Biochemist: The target is a DUF4142 domain-containing protein from Skermanella: MRKVRLATAGFALVVLAGCSSPFGMANLAKESSSLSAADRSFISQAAYGSLAEVELGELAQTQASSQQVREFGGRMVTEHTQMNKDLVALASNKGITPPSSPDPGRQEIGDMLEQLSGAEFDRQYVPQQLADHEATLGLFQIQSNRGQDVELRQFAQRYTPVIQRHVEMLRRMSTQAISSN

The starting nanobody is: QVQLQESGGGLVQAGGSLRLSCAASGNTFSIHYSGWYRQAPGKERELVASISRSGIIYYADSVKGRFTISRDNAKNTVYLQMNSLKPEDTAVYYCAAATRPLSFRRQRSEKSYDYWGQGTQVTVSS

The predicted pose of the binder on its target:
Amino acid sequence: MRKVRLATAGFALVVLAGCSSPFGMANLAKESSSLSAADRSFISQAAYGSLAEVELGELAQTQASSQQVREFGGRMVTEHTQMNKDLVALASNKGITPPSSPDPGRQEIGDMLEQLSGAEFDRQYVPQQLADHEATLGLFQIQSNRGQDVELRQFAQRYTPVIQRHVEMLRRMSTQAISSN
Amino acid sequence: QVQLQESGGGLVQAGGSLRLSCAASGNTFSIHYSGWYRQAPGKERELVASISRSGIIYYADSVKGRFTISRDNAKNTVYLQMNSLKPEDTAVYYCAAATRPLSFRRQRSEKSYDYWGQGTQVTVSS
């Protein structure tokens, strides 16, 4: 039998489930603890990626040779800052504190790129960005289709087109970088 | 050249609050990162909080949830709101600025910051 009784009242309904249950209390208790391990992993992985994209985009605005790469960097700062802000708000409402720094692997990439400038920066930044955004697109597509938490699914669905556009821009830059060199 | 001047330090009882200010002057458009460092007696200087030009904020684990960094661009001023102060927060607090973008790790290195204020004392009594 499907439990379709939903009441979103917080602590008071949980208390009622502890003593004697109106038909809605069991559903609320399950809802308050319903984040899957995959949902929690999505929050962490999305936060790691967006924090890194802002850091690397700031470097690109200053250190890239190509105007197109500098403009892409600016777009990464703007759009990943907004995406991270939305993710943090959503995660916080669910009692989850997402990472506030990139993962160690992305930190190593940041350290490497900081030391580069000009064509050498572009040569390392563009392929790294393409590979990372393709992986991120896959992560968001999986969450969009298979995520258990409705709000995290909707978040992934909202931002999948944004990440797809980034991949398309990066593919064009990869082609142009080969032909302009 | 950038010049930084801290204010707002003082003596406060544990559990109290202070707001530090760091006023910047000179070529303030060149600032990419602003940070608050602190140095307690006998300890190394440590990053407390930082804010990037794009608004990305870092907090040390010891101050998360208690301290808030913010910026007022019209006044060229960075603030550190310090709530729920503890005796362990007693230190000289320094404002610092970097005029280039930095990797995440380099934001935490004091060598990356080219400009420093004179410091302001914060003392938290039991």

Structural biologist: All the structures and binding effects here are computed rather than measured, so they may be mistaken.

Biochemist: Numbering each chain sequentially, what happens on changing the binder's Ser34 to Thr?

Structural biologist: Ser34, in CDR1, has no stable contact with the target. Predicted binding is essentially unchanged. Threonine makes no lasting contact either, and the starting design remains the parent sequence.

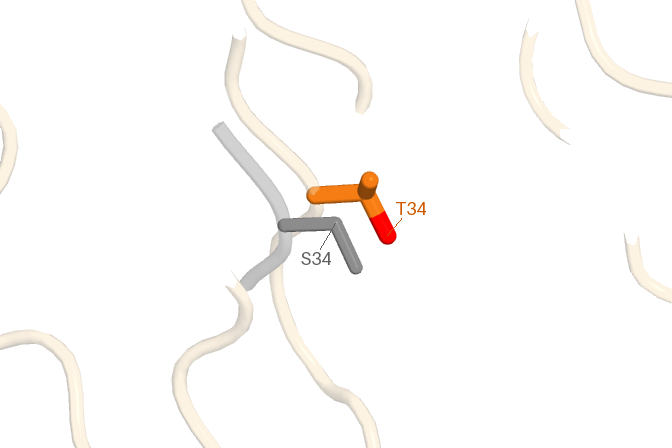
Ser34 to Thr, with the old side chain gray and the new one orange; target residues, blue in close-ups, are too distant to appear. These views use one predicted model apiece and draw its polar contacts as dashes; the discussion ignores those that don't recur across predictions.

Biochemist: What about Phe104 to Arg, in CDR3?

Structural biologist: Phe104 rests against the target's Ser101, Pro102 and Gln107, and its backbone hydrogen-bonds to Glu55. The variant is predicted to bind far more weakly. Arginine still meets Gln107 and hydrogen-bonds to Ser101, but loses Pro102 and the bond to Glu55. This patch probably suits a flat, nonpolar ring better than a flexible, charged chain.

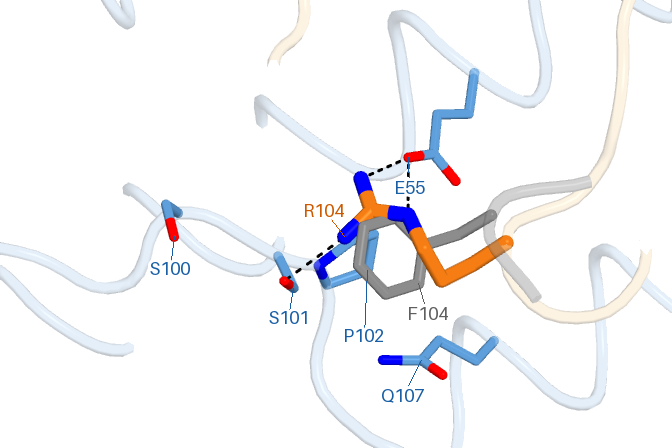
Phe104 to Arg, with target Glu55, Ser101, Pro102 and Gln107.

Biochemist: And Ser54 to Ala, in CDR2?

Structural biologist: Ser54 hydrogen-bonds to the target's Glu58. By the score, the variant is level with the parent sequence and is not kept. Alanine only grazes target Val54, Glu58, Val77 and Thr81, so the serine's bond appears dispensable.

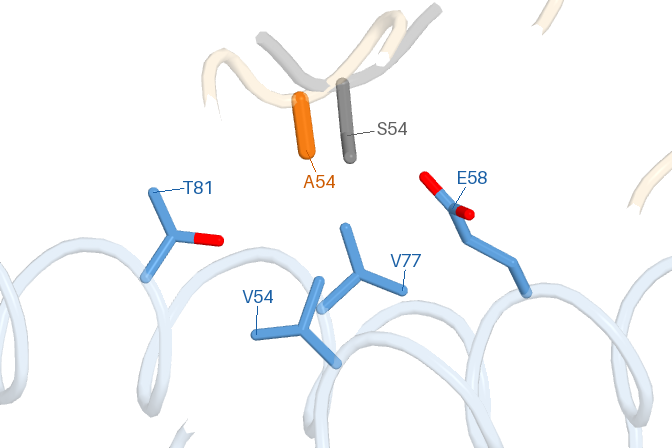
Ser54 to Ala, with target Val54, Glu58, Val77 and Thr81.

Biochemist: Suppose CDR1 takes both His32 to Asn and Tyr33 to Asn.

Structural biologist: His32 has no regular partner, while Tyr33 hydrogen-bonds to target Glu58. Predicted binding hardly moves, and the parent sequence stays. Neither asparagine engages the target, but the binder's Ser52 and the backbone of Ser54 gain hydrogen bonds to Glu58, which may compensate.

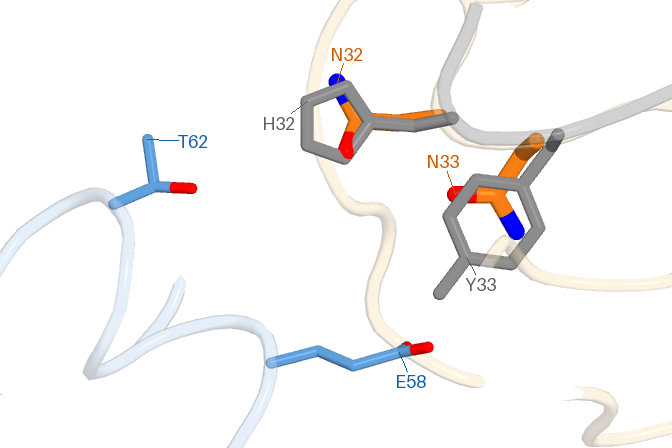
His32 to Asn and Tyr33 to Asn, with target Glu58 and Thr62.

Biochemist: How does Ser54 to Ala fare alongside Arg106 to Ser?

Structural biologist: Ser54 bonds to target Glu58, and the binder's Arg106, in CDR3, lies against target Glu114 in a salt bridge. This variant is predicted to bind more tightly and becomes the parent sequence. Ala54 again makes only glancing contacts, Ser106 hydrogen-bonds to Glu114, and the binder's Ser103 loses its packing with target Gly110. Since Ala54 alone is neutral, the gain likely comes from Ser106 or from the pairing. A short side chain may reach Glu114 with less loss of flexibility than arginine.

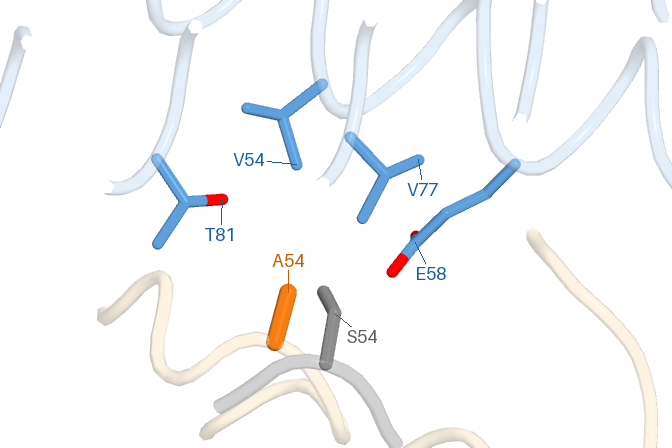
Ser54 to Ala, beside target Val54, Glu58, Val77 and Thr81.

Biochemist: From there, what do Arg105 to Asn and Ser106 to Asn do?

Structural biologist: Arg105, in CDR3, packs and forms a salt bridge with target Asp111, and Ser106 bonds to Glu114. The score shows no real difference, so neither change is kept. Each asparagine touches and hydrogen-bonds to its predecessor's partner, while the binder's Ser103 gains packing with target Gly110 and Asp111. Neutral donors seem able to serve these acidic residues too.

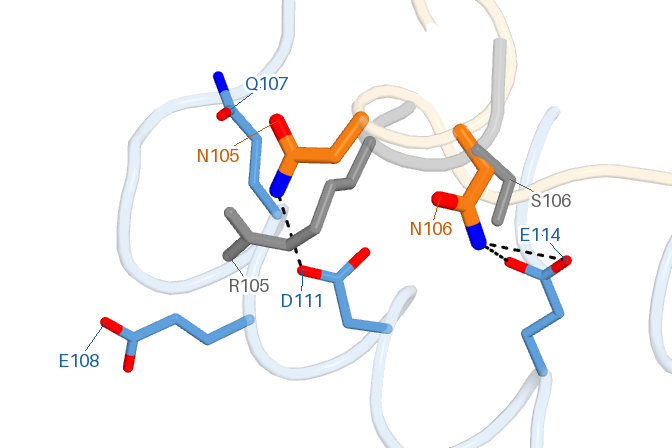
Arg105 to Asn and Ser106 to Asn, with target Gln107, Asp111 and Glu114.

Biochemist: What about the binder's Tyr58 to Thr?

Structural biologist: That CDR2 tyrosine leans on the target loop at Ser100 and Ser101. The variant is predicted to bind about as well, and the parent sequence stands. Threonine loses the loop, but new hydrogen bonds from binder Ser52 to target Glu58 and from binder Arg105 to target Gln107 may offset that.

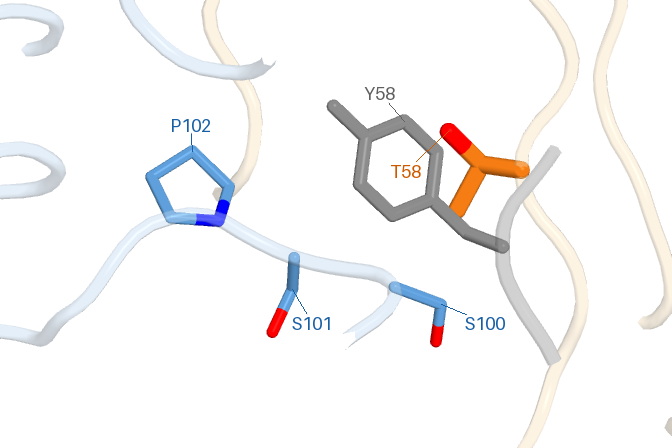
Tyr58 to Thr, with target Ser100, Ser101 and Pro102.

Biochemist: And His32 to Tyr together with Ala54 to Ser?

Structural biologist: His32 has no stable contact, and Ala54 skims target Val54, Glu58, Val77 and Thr81. It is roughly a tie by the score, so the parent sequence is retained. Tyr32 hydrogen-bonds to target Thr62 and Ser54 regains Glu58. Such bonds may bring little because they replace bonds to water.

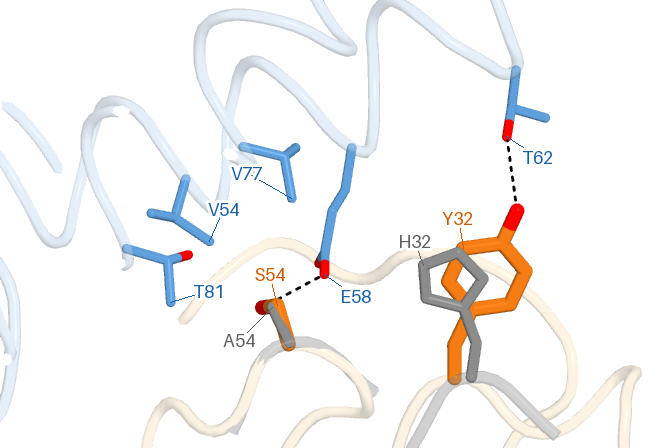
His32 to Tyr and Ala54 to Ser, with target Val54, Glu58 and Thr62.

Biochemist: What does Pro101 to Val do in CDR3?

Structural biologist: Pro101 sits against a target helix at Glu58, Leu59 and Thr62. Predicted binding is similar, and proline stays. Valine keeps Glu58 and Leu59 but not Thr62. Elsewhere, binder Ser103 loses its backbone bond to target Glu114, while binder Ser52 and Arg105 gain hydrogen bonds. Another compact, nonpolar residue seems acceptable here.

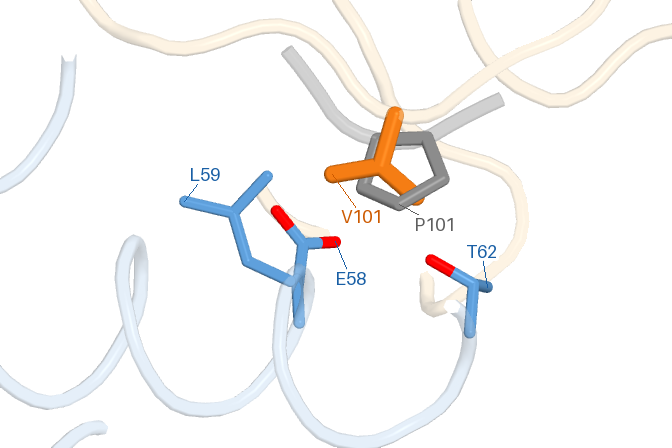
Pro101 to Val, with target Glu58, Leu59 and Thr62.

Biochemist: And Pro101 to Asp with Phe104 to Leu?

Structural biologist: Pro101 has those helix contacts, and Phe104 meets target Glu55, Ser101, Pro102 and Gln107. The pair is far inferior by the score. No reliable binding arrangement emerges, so there are no new contacts to interpret. Aspartate might be repelled by Glu58, and leucine might cover less surface than the ring, but their effects cannot be separated.

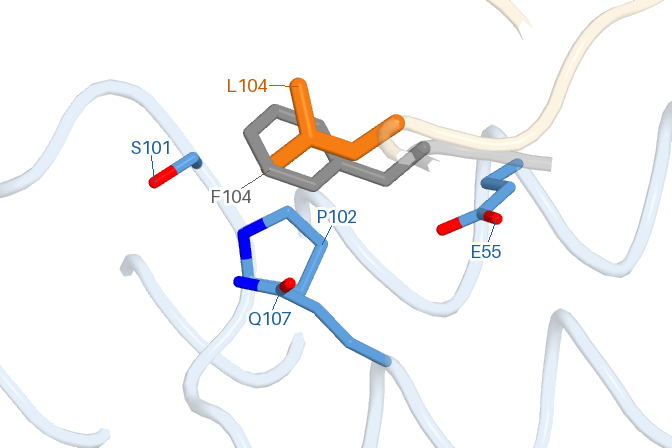
Phe104 to Leu, overlaid on the earlier design's pose, with target Glu55, Ser101, Pro102 and Gln107.

Biochemist: What if Phe104 to Leu comes with Ser103 to Trp?

Structural biologist: Ser103, in CDR3, hydrogen-bonds to target Asp111 and Glu114, and Phe104 has the contacts just described. Much weaker binding is predicted. Tryptophan spreads over target Ala52, Glu55, Leu56, Gln107, Gly110, Asp111 and Glu114 and makes hydrogen bonds, though the side-chain bond to Glu114 goes. Leucine loses target Ser101 and the backbone bond to Glu55. The bulky indole may displace the loop despite its broad contact, but either change could be responsible.

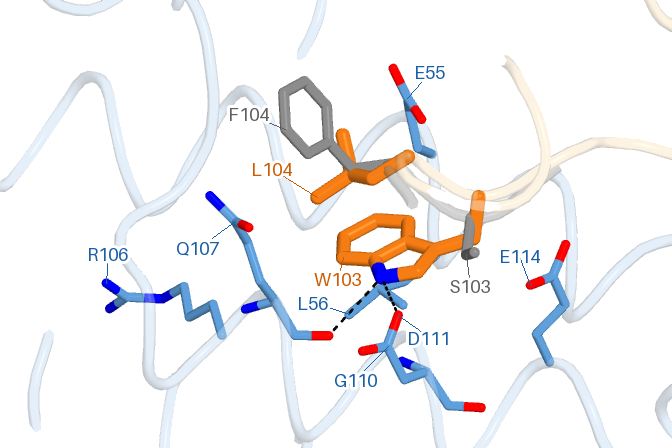
Ser103 to Trp and Phe104 to Leu, with target Glu55, Leu56, Gln107, Asp111 and Glu114.

Biochemist: How about Ser103 to Lys by itself?

Structural biologist: The serine bonds to target Asp111 and Glu114, using its backbone as well for Glu114. This variant is predicted to bind far more weakly, and it cannot be placed on the target with confidence. Although a positive charge looks suited to those acids, the site probably needs a small hydrogen-bonding residue, and lysine may be too long.

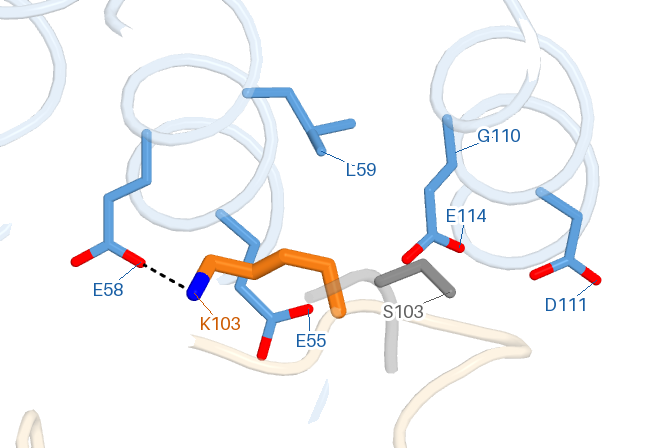
Ser103 to Lys, with target Glu55, Gly110, Asp111 and Glu114.

Biochemist: What comes of His32 to Tyr plus Leu102 to Val?

Structural biologist: His32 lacks a steady partner, and Leu102, in CDR3, only brushes target Glu55, Leu59 and Glu114. The variant is superior by the score, and both changes enter the parent sequence. Tyr32 lies against target Glu58, while Val102 brushes the same residues as leucine. The binder's Arg53 gains a salt bridge to Glu58, and Ser103 settles against target Gly110 and Asp111. The smaller valine may help the loops seat, but neither change appears alone, so the credit belongs to the pair.

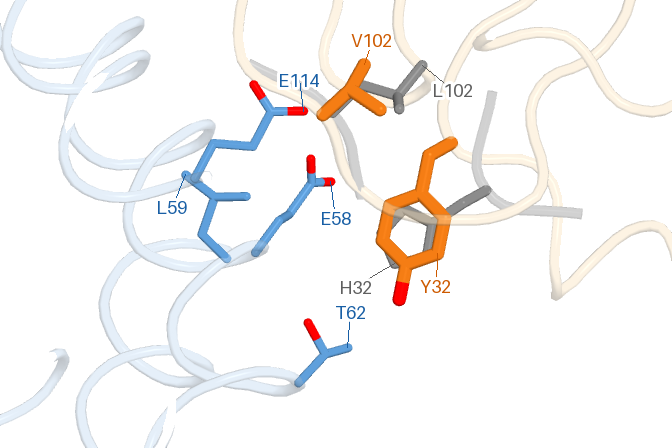
His32 to Tyr and Leu102 to Val, with target Glu58, Leu59, Thr62 and Glu114.

Biochemist: And Ser103 to Pro with Phe104 to Leu?

Structural biologist: Ser103 touches target Gly110 and bonds to Asp111 and Glu114, while Phe104 still meets Glu55, Ser101, Pro102 and Gln107. The prediction is weaker binding. Proline touches Gly110 and Glu114 without hydrogen bonds, and leucine keeps Glu55 and Gln107 but loses the target loop. The binder's Arg53 salt bridge also goes. Proline's inability to donate a hydrogen bond and the missing ring could both contribute.

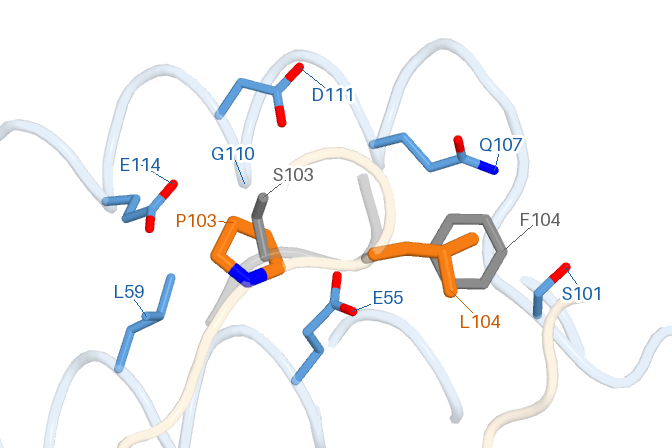
Ser103 to Pro and Phe104 to Leu, with target Glu55, Ser101, Gln107, Asp111 and Glu114.

Biochemist: In CDR2, what about Ala54 to Glu and Ile57 to His?

Structural biologist: Ala54 now rests on target Val54, and Ile57 makes a backbone-to-backbone hydrogen bond with target Ser100. This variant is inferior by the score. Glutamate reaches target Val54, Val77 and Thr81 but brings its charge close to Glu58, which loses its salt bridge with binder Arg53. Histidine touches Ser100 without the backbone bond. Repulsion and the lost bond are both plausible causes.

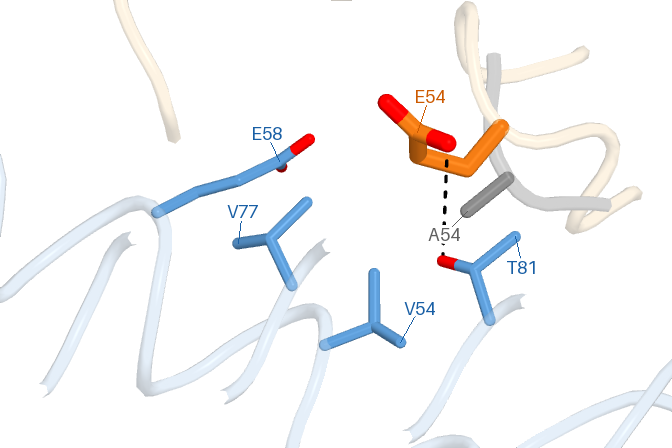
Ala54 to Glu, with target Val54, Glu58, Val77 and Thr81.

Biochemist: What does Ser34 to Thr do in this parent sequence?

Structural biologist: Ser34 still has no lasting target contact. Predicted binding is again about the same, so serine stays. Threonine likewise finds no partner.

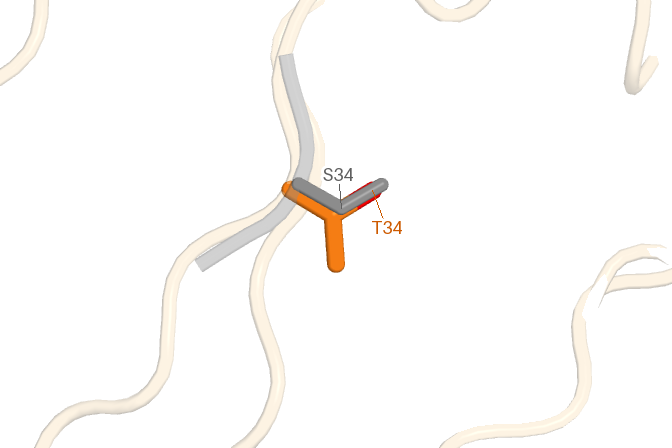
Ser34 to Thr, with no target residue near enough to draw.

Biochemist: And Ser112 to Ala, in CDR3?

Structural biologist: Ser112 has no lasting target contact either. The variant is predicted to bind more tightly and becomes the parent sequence. Alanine gains no contact, and binder Ile56 loses its packing with target Glu55, so the contacts do not explain the gain.

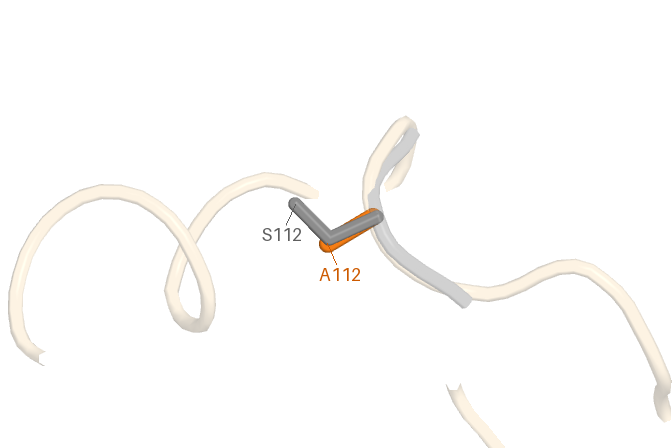
Ser112 to Ala, with no target residue near enough to draw.

Biochemist: How about Tyr32 to Lys with Arg105 to Lys?

Structural biologist: Tyr32 lies against target Glu58, while Arg105 touches Gln107 and forms a salt bridge with Asp111. The pair is predicted to bind more weakly. Lys32 has no stable contact, Lys105 touches Asp111 without a salt bridge, and binder Arg53 loses its bridge to Glu58. Either change may be at fault, but shape and reach seem to matter beyond positive charge.

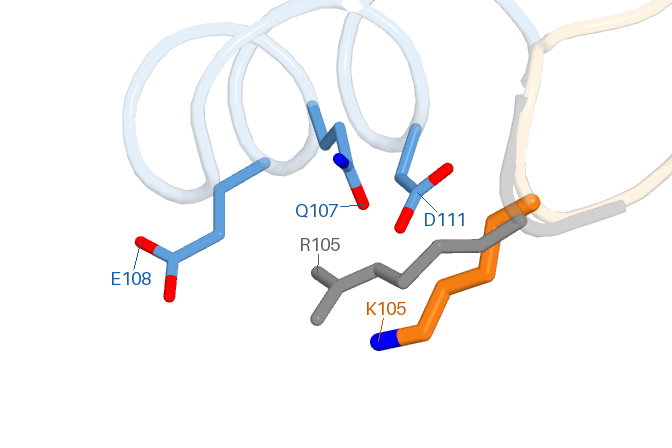
Arg105 to Lys, with target Gln107, Glu108 and Asp111.

Biochemist: Which design comes out best overall?

Structural biologist: The one carrying His32 to Tyr, Ser54 to Ala, Leu102 to Val, Arg106 to Ser and Ser112 to Ala. It is predicted to bind far more tightly than the start, with a confidently modelled interface. Its sequence is: QVQLQESGGGLVQAGGSLRLSCAASGNTFSIYYSGWYRQAPGKERELVASISRAGIIYYADSVKGRFTISRDNAKNTVYLQMNSLKPEDTAVYYCAAATRPVSFRSQRSEKAYDYWGQGTQVTVSS

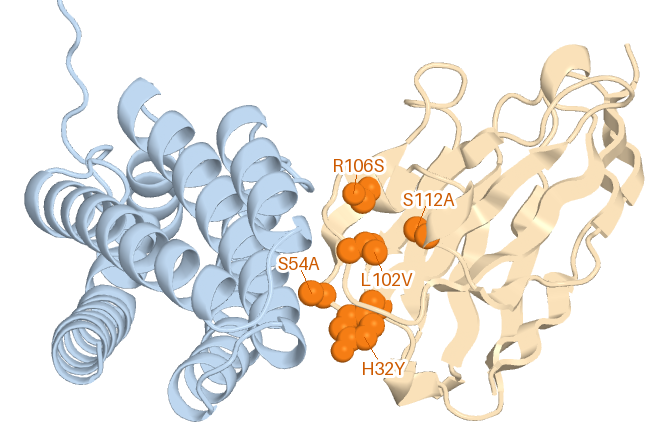
The whole final complex, with the target pale blue, the binder pale orange and side chains that differ from the start as orange spheres.

Biochemist: So what does this target want from a binder?

Structural biologist: The predictions favor a CDR3 that fits closely against acidic helices and a neighboring loop. The clearest preferences are a small hydrogen-bond donor at binder position 103, facing target Asp111 and Glu114, and phenylalanine at 104, covering target Ser101, Pro102 and Gln107 while its backbone bonds to Glu55. Around these, they favor compact nonpolar residues at binder positions 101 and 102, arginine or a neutral donor at 105 for Asp111, and a short polar residue at 106 for Glu114.

In the other loops, the favored design meets target Glu58 with Tyr32 and Arg53, and target Val54 with a small, uncharged residue at 54. Its Ile56 covers target Leu51 and Ser101, and the backbone of its Ile57 pairs with target Ser100.

The predictions argue against long, charged residues at binder positions 103 and 104. With less certainty, since the changes come in pairs, they also disfavor tryptophan or proline at 103, leucine at 104, lysines at 32 and 105, and acidic residues at 54 or 101, close to the target's Glu58.